# An antibody Fv against bacterial ribonuclease P protein

The starting design was an antibody Fv set against the protein component of bacterial ribonuclease P. Every structure and binding effect described here came from computation rather than measurement.

Target: MTKTPLMLRAAKDFAALQHSDRSRSDRLLVARFVSNGLDRTRFGISTGRRVGGAVVRNRIRRRVREGLRALVPRFVPGWDVLLVVRPASSTASQAELAQALERLLHKGGALQGEGIPR

Starting design: VH: EVQLVESGGGVVQPGGSLRLSCAASGFTFSSSNMHWVRQAPGKGLEWVSVILASGGRTYYADSVKGRFSISRDDSKNSLYLQMNSLRTEDTALYYCAKHTYFYGPDGIPRPYGMDVWGQGTTVTVSS VL: QSVLTQPPSASGTPGQRVTISCSGSSSNIGGSYVNWYQQLPGTAPKLLIYSNNDRPSGVPDRFSGSKSGTSASLAISGLQSEDEADYYCAAYESPLITVFGGGTKLTVL

A model of the two together, with the target as the first chain:
């Protein structure tokens, strides 16, 4: 198992996820889920203009990928997940972003186990 | 050539057991998710079980959960289905099938489906 | 009883376009890629459409798939006599549990 999350880039993959009926959200992120039938889970990251300019959007994508990297051992296989970044994420701490990722993936069924007591 | 050959079917009474086998060749068995799918005479397809390539996780249809056990032996390129507490409604042709991974130019695995099937082995449960 | 609902039969004449519907729910089609399988008489199923609307190598482009909400559709244009078969839709009801439709017997008149 790689130490890096599998990242989606193709427009077709994002389109399928945008229409999914399975979602979870909080103040920082929206997570949309599609069952993919693979023994791997794959991730897309979407940022809109309301998040900020290009530099801000690129930074938040990097921070989301870093938060996902910490969770790789706990991914449940078989999900495609679209992470839609909400504007509040641009000013959130890395700890807050990591907690949001963990919570939403767990609620969506894509994350197993606990790294720390609830 | 990619091939899947099922065996182990037969006639058994209700409450009995059978073990099905599926011999695989022509592909990297250890990298494939492997499925059992059954088809009762004159009826449609019913998915039975999957065993994943990584981690060996298993999933079952509700109709067989607790009675059937899927397993694999990667060193023998073989898939198995242990069927216990058999019922008349388990009578069917049992296929094994593999889910091929398709990789794009970016090296990311893409969803596909059960793209290679065997010819099936017949299980008849009758008194 | 299949989890996904298909009409039990469909028919057309050579050259026509036929569609086969597949109805599910938010717990399967609504949150899943959809595949289609063709089963010719006396043979094992063959993957026909994957990922909602993609074709494996060797499947003619007259076969097309689509998905909207909790429903999916298979379209066959330019119908030919060799298309006479049973057709099954499939989706995931959880990440790795597959559910099939009941199947549609297509007759070419």
């Amino acid at each position: 198992m790689t130490k890096t999350p599998l990242m989606l880039r193709a427009a077709k993959d994002f389109a399928a996820l945008q229409h999914s009926d399975r979602s979870r959200s909080d103040r920082l992120l929206v997570a949309r889920f599609v069952s993919n039938g693979l023994d791997r889970t794959r991730f897309g990251i979407s940022t809109g203009r309301r998040v900020g300019g290009a530099v801000v959007r690129n930074r938040i994508r990097r921070r989301v990928r870093e938060g996902l990297r910490a969770l790789v051992p706990r991914f449940v296989p078989g999900w495609d997940v679209l992470l839609v970044v909400r504007p509040a994420s641009s000013t959130a701490s890395q700890a807050e972003l990591a907690q949001a990722l963990e919570r939403l993936l767990h609620k969506g069924g894509a994350l197993q186990g606990e790294g720390i007591p609830r | 050539e990619v091939q899947l050959v099922e065996s182990g079917g037969g006639v058994v009474q209700p409450g009995g057991s059978l073990r099905l086998s599926c011999a695989a060749s022509g592909f990297t068995f250890s990298s494939s998710n492997m499925h059992w799918v059954r088809q009762a005479p004159g009826k449609g397809l019913e998915w039975v079980s999957v065993i994943l390539a990584s981690g060996g996780r298993t999933y079952y249809a509700d109709s067989v959960k607790g009675r059937f056990s899927i397993s694999r032996d990667d060193s023998k390129n073989s898939l198995y289905l242990q069927m216990n507490s058999l019922r008349t409604e388990d009578t069917a042709l049992y296929y094994c099938a593999k889910h091929t991974y398709f990789y794009g130019p970016d090296g990311i695995p893409r969803p596909y489906g059960m793209d290679v099937w065997g010819q099936g082995t017949t299980v008849t449960v009758s008194s | 009883q299949s989890v996904l609902t298909q009409p039990p039969s469909a028919s057309g004449t050579p050259g026509q376009r036929v569609t086969i519907s597949c109805s599910g729910s938010s717990s399967n089609i609504g949150g899943s890629y959809v595949n289609w399988y063709q089963q010719l008489p006396g043979t094992a199923p063959k993957l026909l459409i994957y990922s909602n609307n993609d074709r494996p190598s060797g499947v003619p482009d007259r076969f097309s798939g689509s998905k909207s909400g909790t429903s999916a559709s298979l379209a066959i244009s330019g119908l030919q006599s060799e298309d006479e078969a049973d057709y099954y839709c499939a989706a995931y009801e959880s990440p790795l549990i597959t559910v099939f439709g009941g199947g549609t017997k297509l007759t070419v008149l």

Numbering runs sequentially along each chain. Binder residues are marked VH or VL, and unmarked residues are the target's.

VH lay over the Gly37–Asp39 loop and Pro77, with CDR-H3 reaching Leu6 and Arg42. VL ran along the strand ending at Ser35 and met Lys12, Asp21 and Trp79. Each variant was built on and compared with the template, the best design up to that point.

## The CDR3 loops near Arg9, Arg22 and Arg42

The first variant had tyrosine in place of VH Asp106, which only grazed Arg9. The predicted effect on binding was essentially null, and the template stayed. The ring packed against Arg9, while the VL Ser94 backbone lost its hydrogen bond to Ser35, so gain and loss may have cancelled.

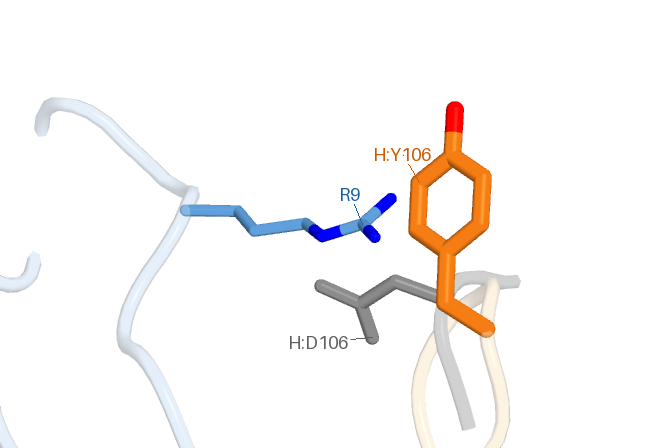
Tyrosine in place of VH Asp106 beside Arg9, with the old side chain gray, the new one orange and target residues blue. The close-ups each come from a single predicted structure, whose polar contacts are dashed; a bond that most other predictions lack is treated as absent in the text.

Next came tryptophan in place of VL Glu93, which lay at the fringe of Arg22. It hurt predicted binding and was dropped. Tryptophan made no firmer contact, and the VL Ser94 bond again disappeared. Removing a negative charge near the arginine may have cost something that the ring did not repay.

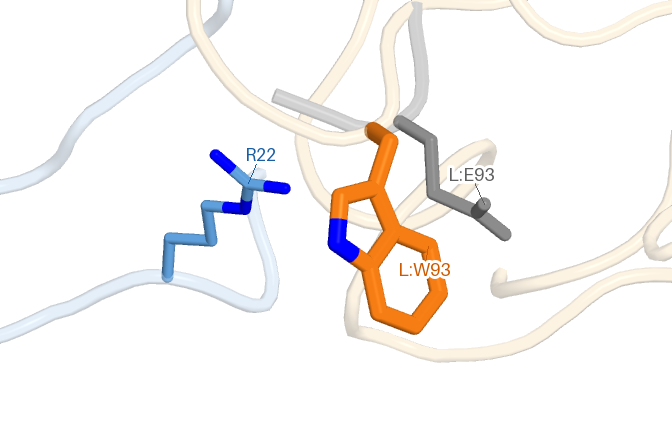
Tryptophan in place of VL Glu93, near Arg22.

Aspartate was then tried in place of VH Pro109, which packed on Leu6 and hydrogen-bonded to Arg42 through its backbone. The modelled binder plausibly bound far worse, and proline stayed. Aspartate kept neither contact and only brushed Asp13 and Arg42, while new contacts from VH Tyr101 to Arg40 did not compensate. Proline's rigid, nonpolar ring probably both shaped the loop and suited the leucine.

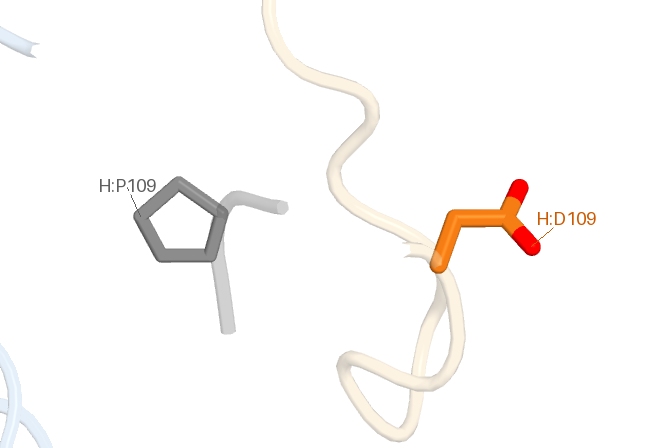
Aspartate in place of VH Pro109, with the old binder laid onto the new pose and no target residue close enough to draw.

## The N-terminal segment and the Gly37 loop

One variant combined leucine in place of VH Ile108, histidine in place of VH Arg110 and aspartate in place of VL Asn53. The isoleucine had skimmed Met7 and Arg42, the arginine had paired with Asp13 while close to the like-charged Arg42, and the asparagine had hydrogen-bonded to Lys12.

The predicted effect was favorable, and this became the template. Leucine packed on Leu6 and Leu8, histidine gave up both the salt bridge and the charge conflict, and aspartate formed a salt bridge with Lys12. These gains apparently outweighed the lost bridge and a new like-charge approach of VH Asp106 to Asp13, though no single substitution could be credited.

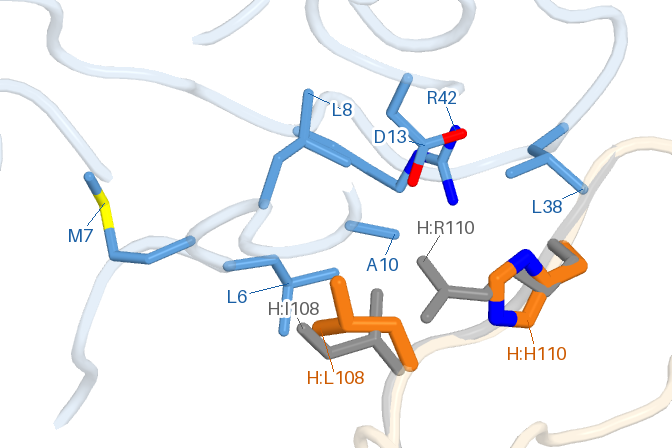
Leucine in place of VH Ile108 and histidine in place of VH Arg110, among Leu6, Leu8, Asp13 and Arg42.

Consider next phenylalanine in place of VH His99, which lay against Gly37 and hydrogen-bonded to its backbone. It helped predicted binding and was carried forward. Phenylalanine covered both Gly37 and Leu38, while VH Asn33 took over the backbone bond. The likely benefit was more nonpolar contact without leaving that backbone unpaired.

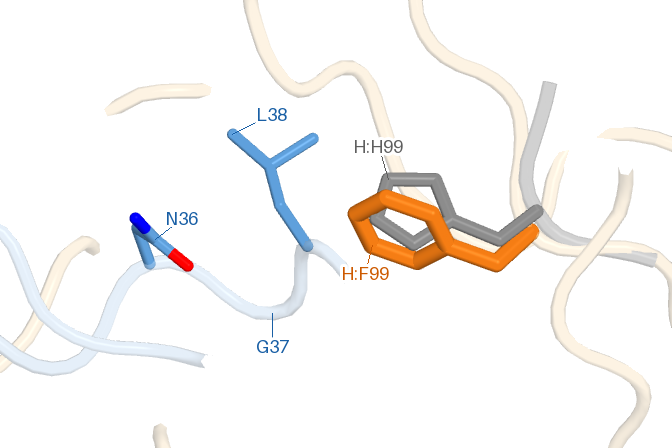
Phenylalanine in place of VH His99, beside Asn36, Gly37 and Leu38.

The following variant had tyrosine in place of VH Pro109, which by now touched Leu6, Leu38 and Arg40 and still bonded to Arg42. It was expected to bind far worse and was discarded. Tyrosine kept the arginine contacts but lost both leucines, and hydrogen bonds from VH Asn33 and VH Ser54 also went. As with aspartate, the loss suggested that proline's compact shape mattered.

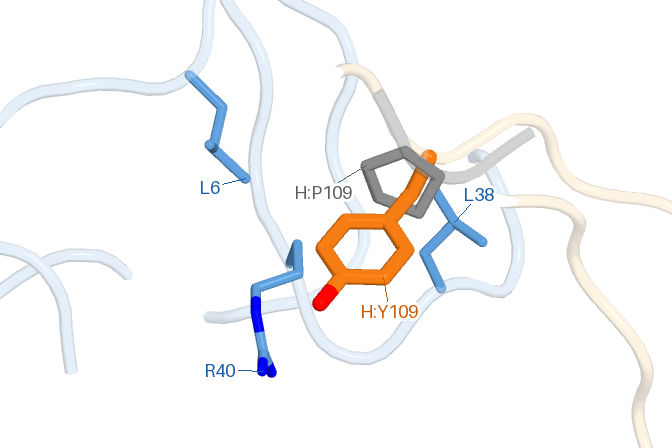
Tyrosine in place of VH Pro109, with Leu6, Leu38 and Arg40.

## Around Ser35 and Trp79

Glycine in place of VH Ser54, tyrosine in place of VH Asp106 and serine in place of VL Tyr92 were tested together. VH Ser54 had hydrogen-bonded to Asp39, VH Asp106 had bonded to Arg9 through its backbone, and VL Tyr92 had covered Ser35, Asn36 and Gly37.

The computed effect was unfavorable, so the template stood. Glycine made no lasting contact, serine scarcely reached Ser35, and VL Tyr33 lost its backbone bond to Ser35. The new tyrosine packed on Arg9, as it had when neutral on its own, so the two smaller residues were the likelier cause.

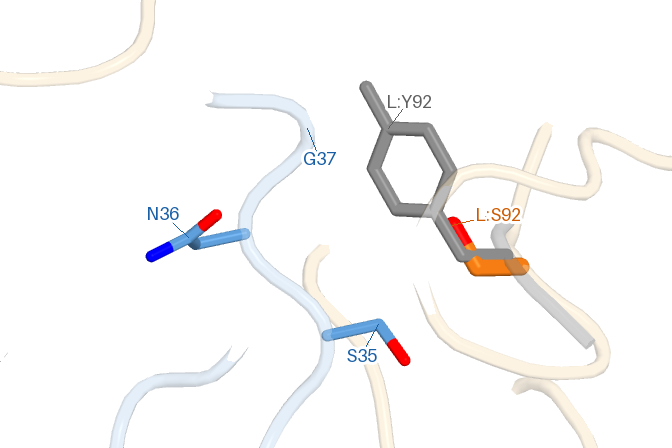
Serine in place of VL Tyr92, beside Ser35, Asn36 and Gly37.

Now take tyrosine in place of VL Asp54, glutamine in place of VL Tyr92 and histidine in place of VL Pro95. The old residues had, respectively, paired with Lys12, covered Ser35 through Gly37, and rested on Gly78 and Trp79.

The set weakened predicted binding and was not kept. Tyrosine merely packed on Lys12, glutamine hydrogen-bonded to Ser35 and the Gly37 backbone, and histidine retained the packing while bonding to the Pro77 backbone. The new hydrogen bonds perhaps could not repay a lost salt bridge and reduced aromatic cover.

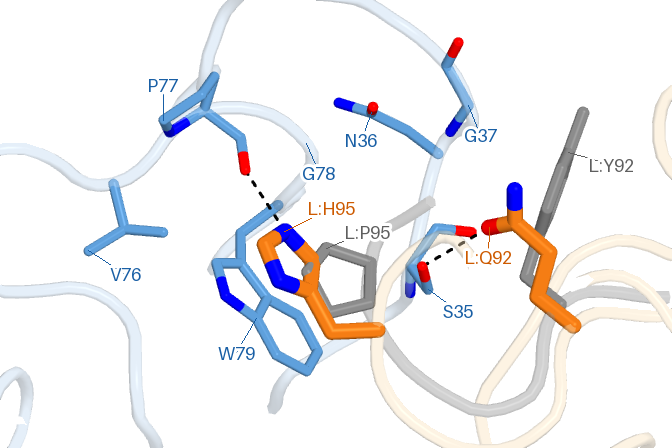
Histidine in place of VL Pro95 and glutamine in place of VL Tyr92, near Ser35, Gly37, Pro77 and Trp79.

Aspartate was next put in place of VL Tyr33, which packed on Ala16, Val34 and Asn36, paired with the Ser35 backbone and hydrogen-bonded to Asp80. The modelled binder plausibly bound far worse and was rejected. No reliable pose emerged, so new contacts could not be read. Presumably a short acid could not fill the ring's space and was repelled by Asp80.

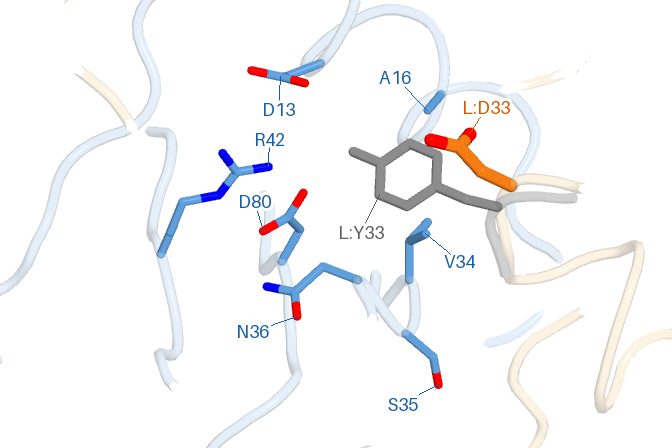
Aspartate in place of VL Tyr33, with Ala16, Val34, Ser35 and Asp80.

Another variant carried glutamine in place of VH Arg57, tyrosine in place of VL Gly31 and glutamine in place of VL Pro95. The arginine had touched Pro77 and bonded to Gln112, the glycine had paired with the Ser35 backbone, and the proline had rested on Gly78 and Trp79.

The predicted effect was strongly unfavorable, leaving the template unchanged. The binder's placement became uncertain. A bulky ring might have crowded the Ser35 strand, but the three substitutions could not be separated.

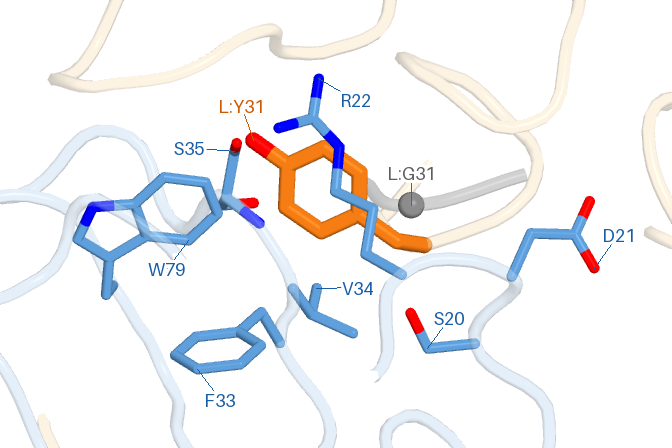
Tyrosine in place of VL Gly31, laid onto the template's pose near Arg22, Phe33 and Ser35.

Then came leucine in place of VH Gly107, glutamate in place of VL Asp53 and arginine in place of VL Pro95. The glycine had grazed Arg9, the aspartate had paired with Lys12, and the proline had lain against Gly78 and Trp79.

This badly hurt predicted binding and was set aside. With no dependable pose, contacts offered no explanation. Every variant replacing VL Pro95 fared worse, but none changed it alone.

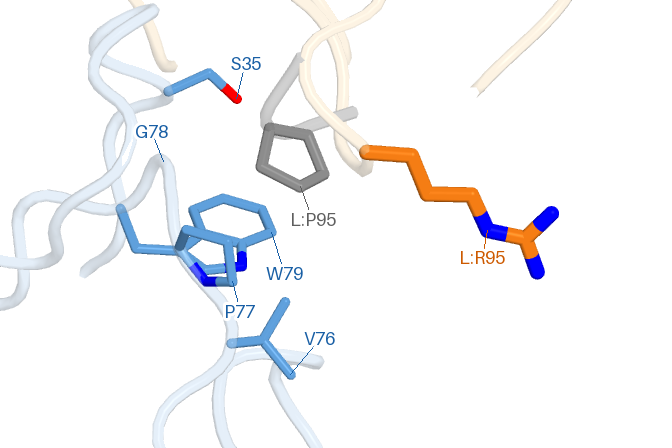
Arginine in place of VL Pro95, laid onto the template's pose near Pro77, Gly78 and Trp79.

## The Pro77 loop and the Asp21–Arg22 edge

Tyrosine was tried in place of VL Leu96, which nestled against Gly37, Pro77 and Gly78. The variant was expected to bind worse, and leucine stayed. Tyrosine kept those contacts, reached Leu38 and hydrogen-bonded to the Leu38 and Gly78 backbones. However, VH Leu52 lost Asp39 and Pro77, and VH Ser54 lost a bond to Asp39. The larger ring seemed to gain its contacts at CDR-H2's expense.

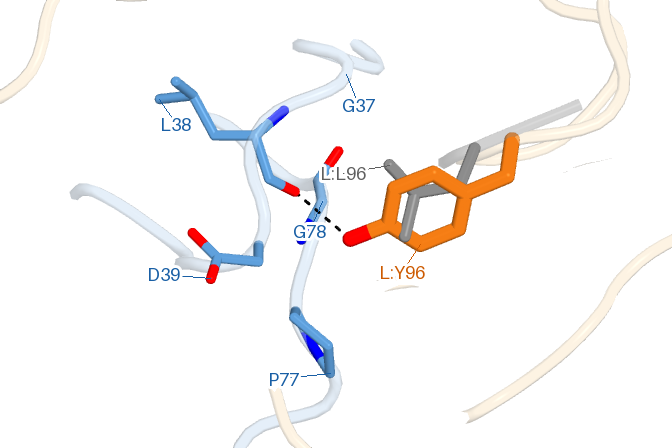
Tyrosine in place of VL Leu96, among Gly37, Leu38, Asp39, Pro77 and Gly78.

Isoleucine went in place of VL Ser26, which touched Asp21. The computed effect was about null, and the template was retained. Isoleucine touched the same residue, whose charged side chain probably had little to offer a nonpolar partner.

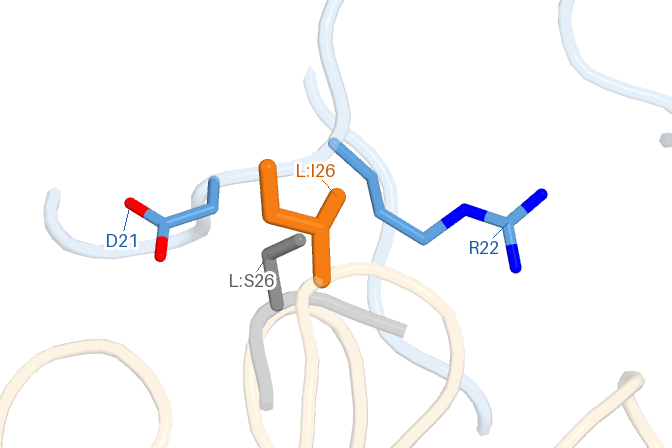
Isoleucine in place of VL Ser26, near Asp21 and Arg22.

Consider serine in place of VL Gly31, whose backbone paired with that of Ser35. It helped predicted binding and became the template. Serine preserved the pairing and added packing on Arg22, although VL Ser27 lost a backbone bond to that arginine. A small side chain apparently fitted where tyrosine may have been too large.

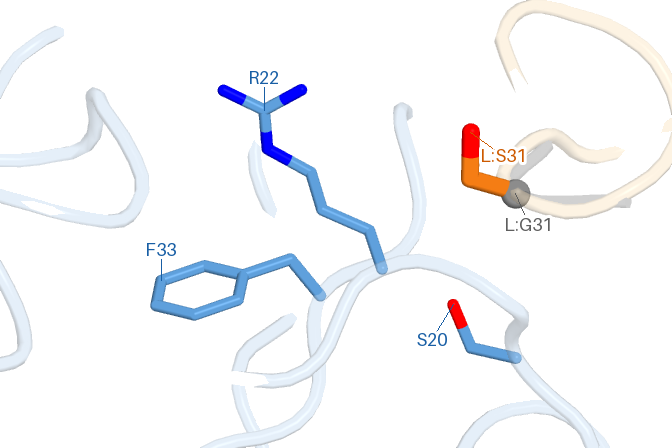
Serine in place of VL Gly31, with Ser20, Arg22 and Phe33.

## The interface as a whole

That last variant was the best overall, with a confidently modelled interface and far better predicted binding than the start. It had gained VH Phe99, VH Leu108, VH His110, VL Ser31 and VL Asp53.

Final design: VH: EVQLVESGGGVVQPGGSLRLSCAASGFTFSSSNMHWVRQAPGKGLEWVSVILASGGRTYYADSVKGRFSISRDDSKNSLYLQMNSLRTEDTALYYCAKFTYFYGPDGLPHPYGMDVWGQGTTVTVSS VL: QSVLTQPPSASGTPGQRVTISCSGSSSNIGSSYVNWYQQLPGTAPKLLIYSNDDRPSGVPDRFSGSKSGTSASLAISGLQSEDEADYYCAAYESPLITVFGGGTKLTVL

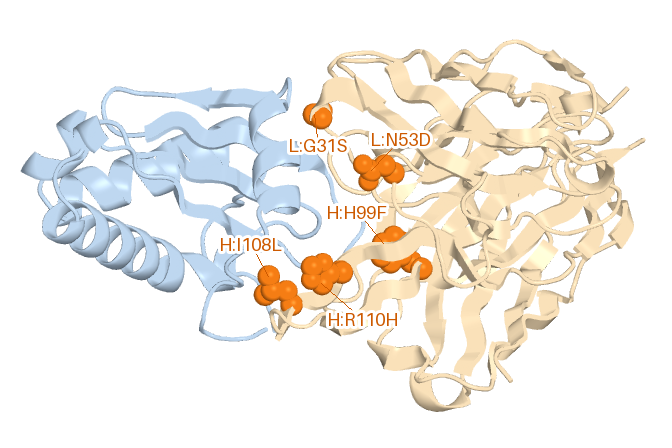
The final complex, with the target pale blue, the binder pale orange and side chains that differ from the start as orange spheres.

The predictions favored nonpolar cover for Leu6, Leu8, Gly37 and Leu38, with proline at VH 109, phenylalanine at VH 99 and probably leucine at VH 108. Along the Ser35 strand, they favored tyrosine at VL 33, a small serine at VL 31 and, less certainly, tyrosine at VL 92. Leucine suited VL 96 beside Pro77.

Evidence from combined substitutions also supported acids at VL 53 and VL 54 facing Lys12, serine at VH 54 for Asp39, and proline at VL 95 against Trp79. Extra bulk at VH 106 or VL 26 brought no predicted gain. The changes to avoid were replacing VH Pro109, putting an acid at VL 33, and adding large rings at VL 93 or VL 96.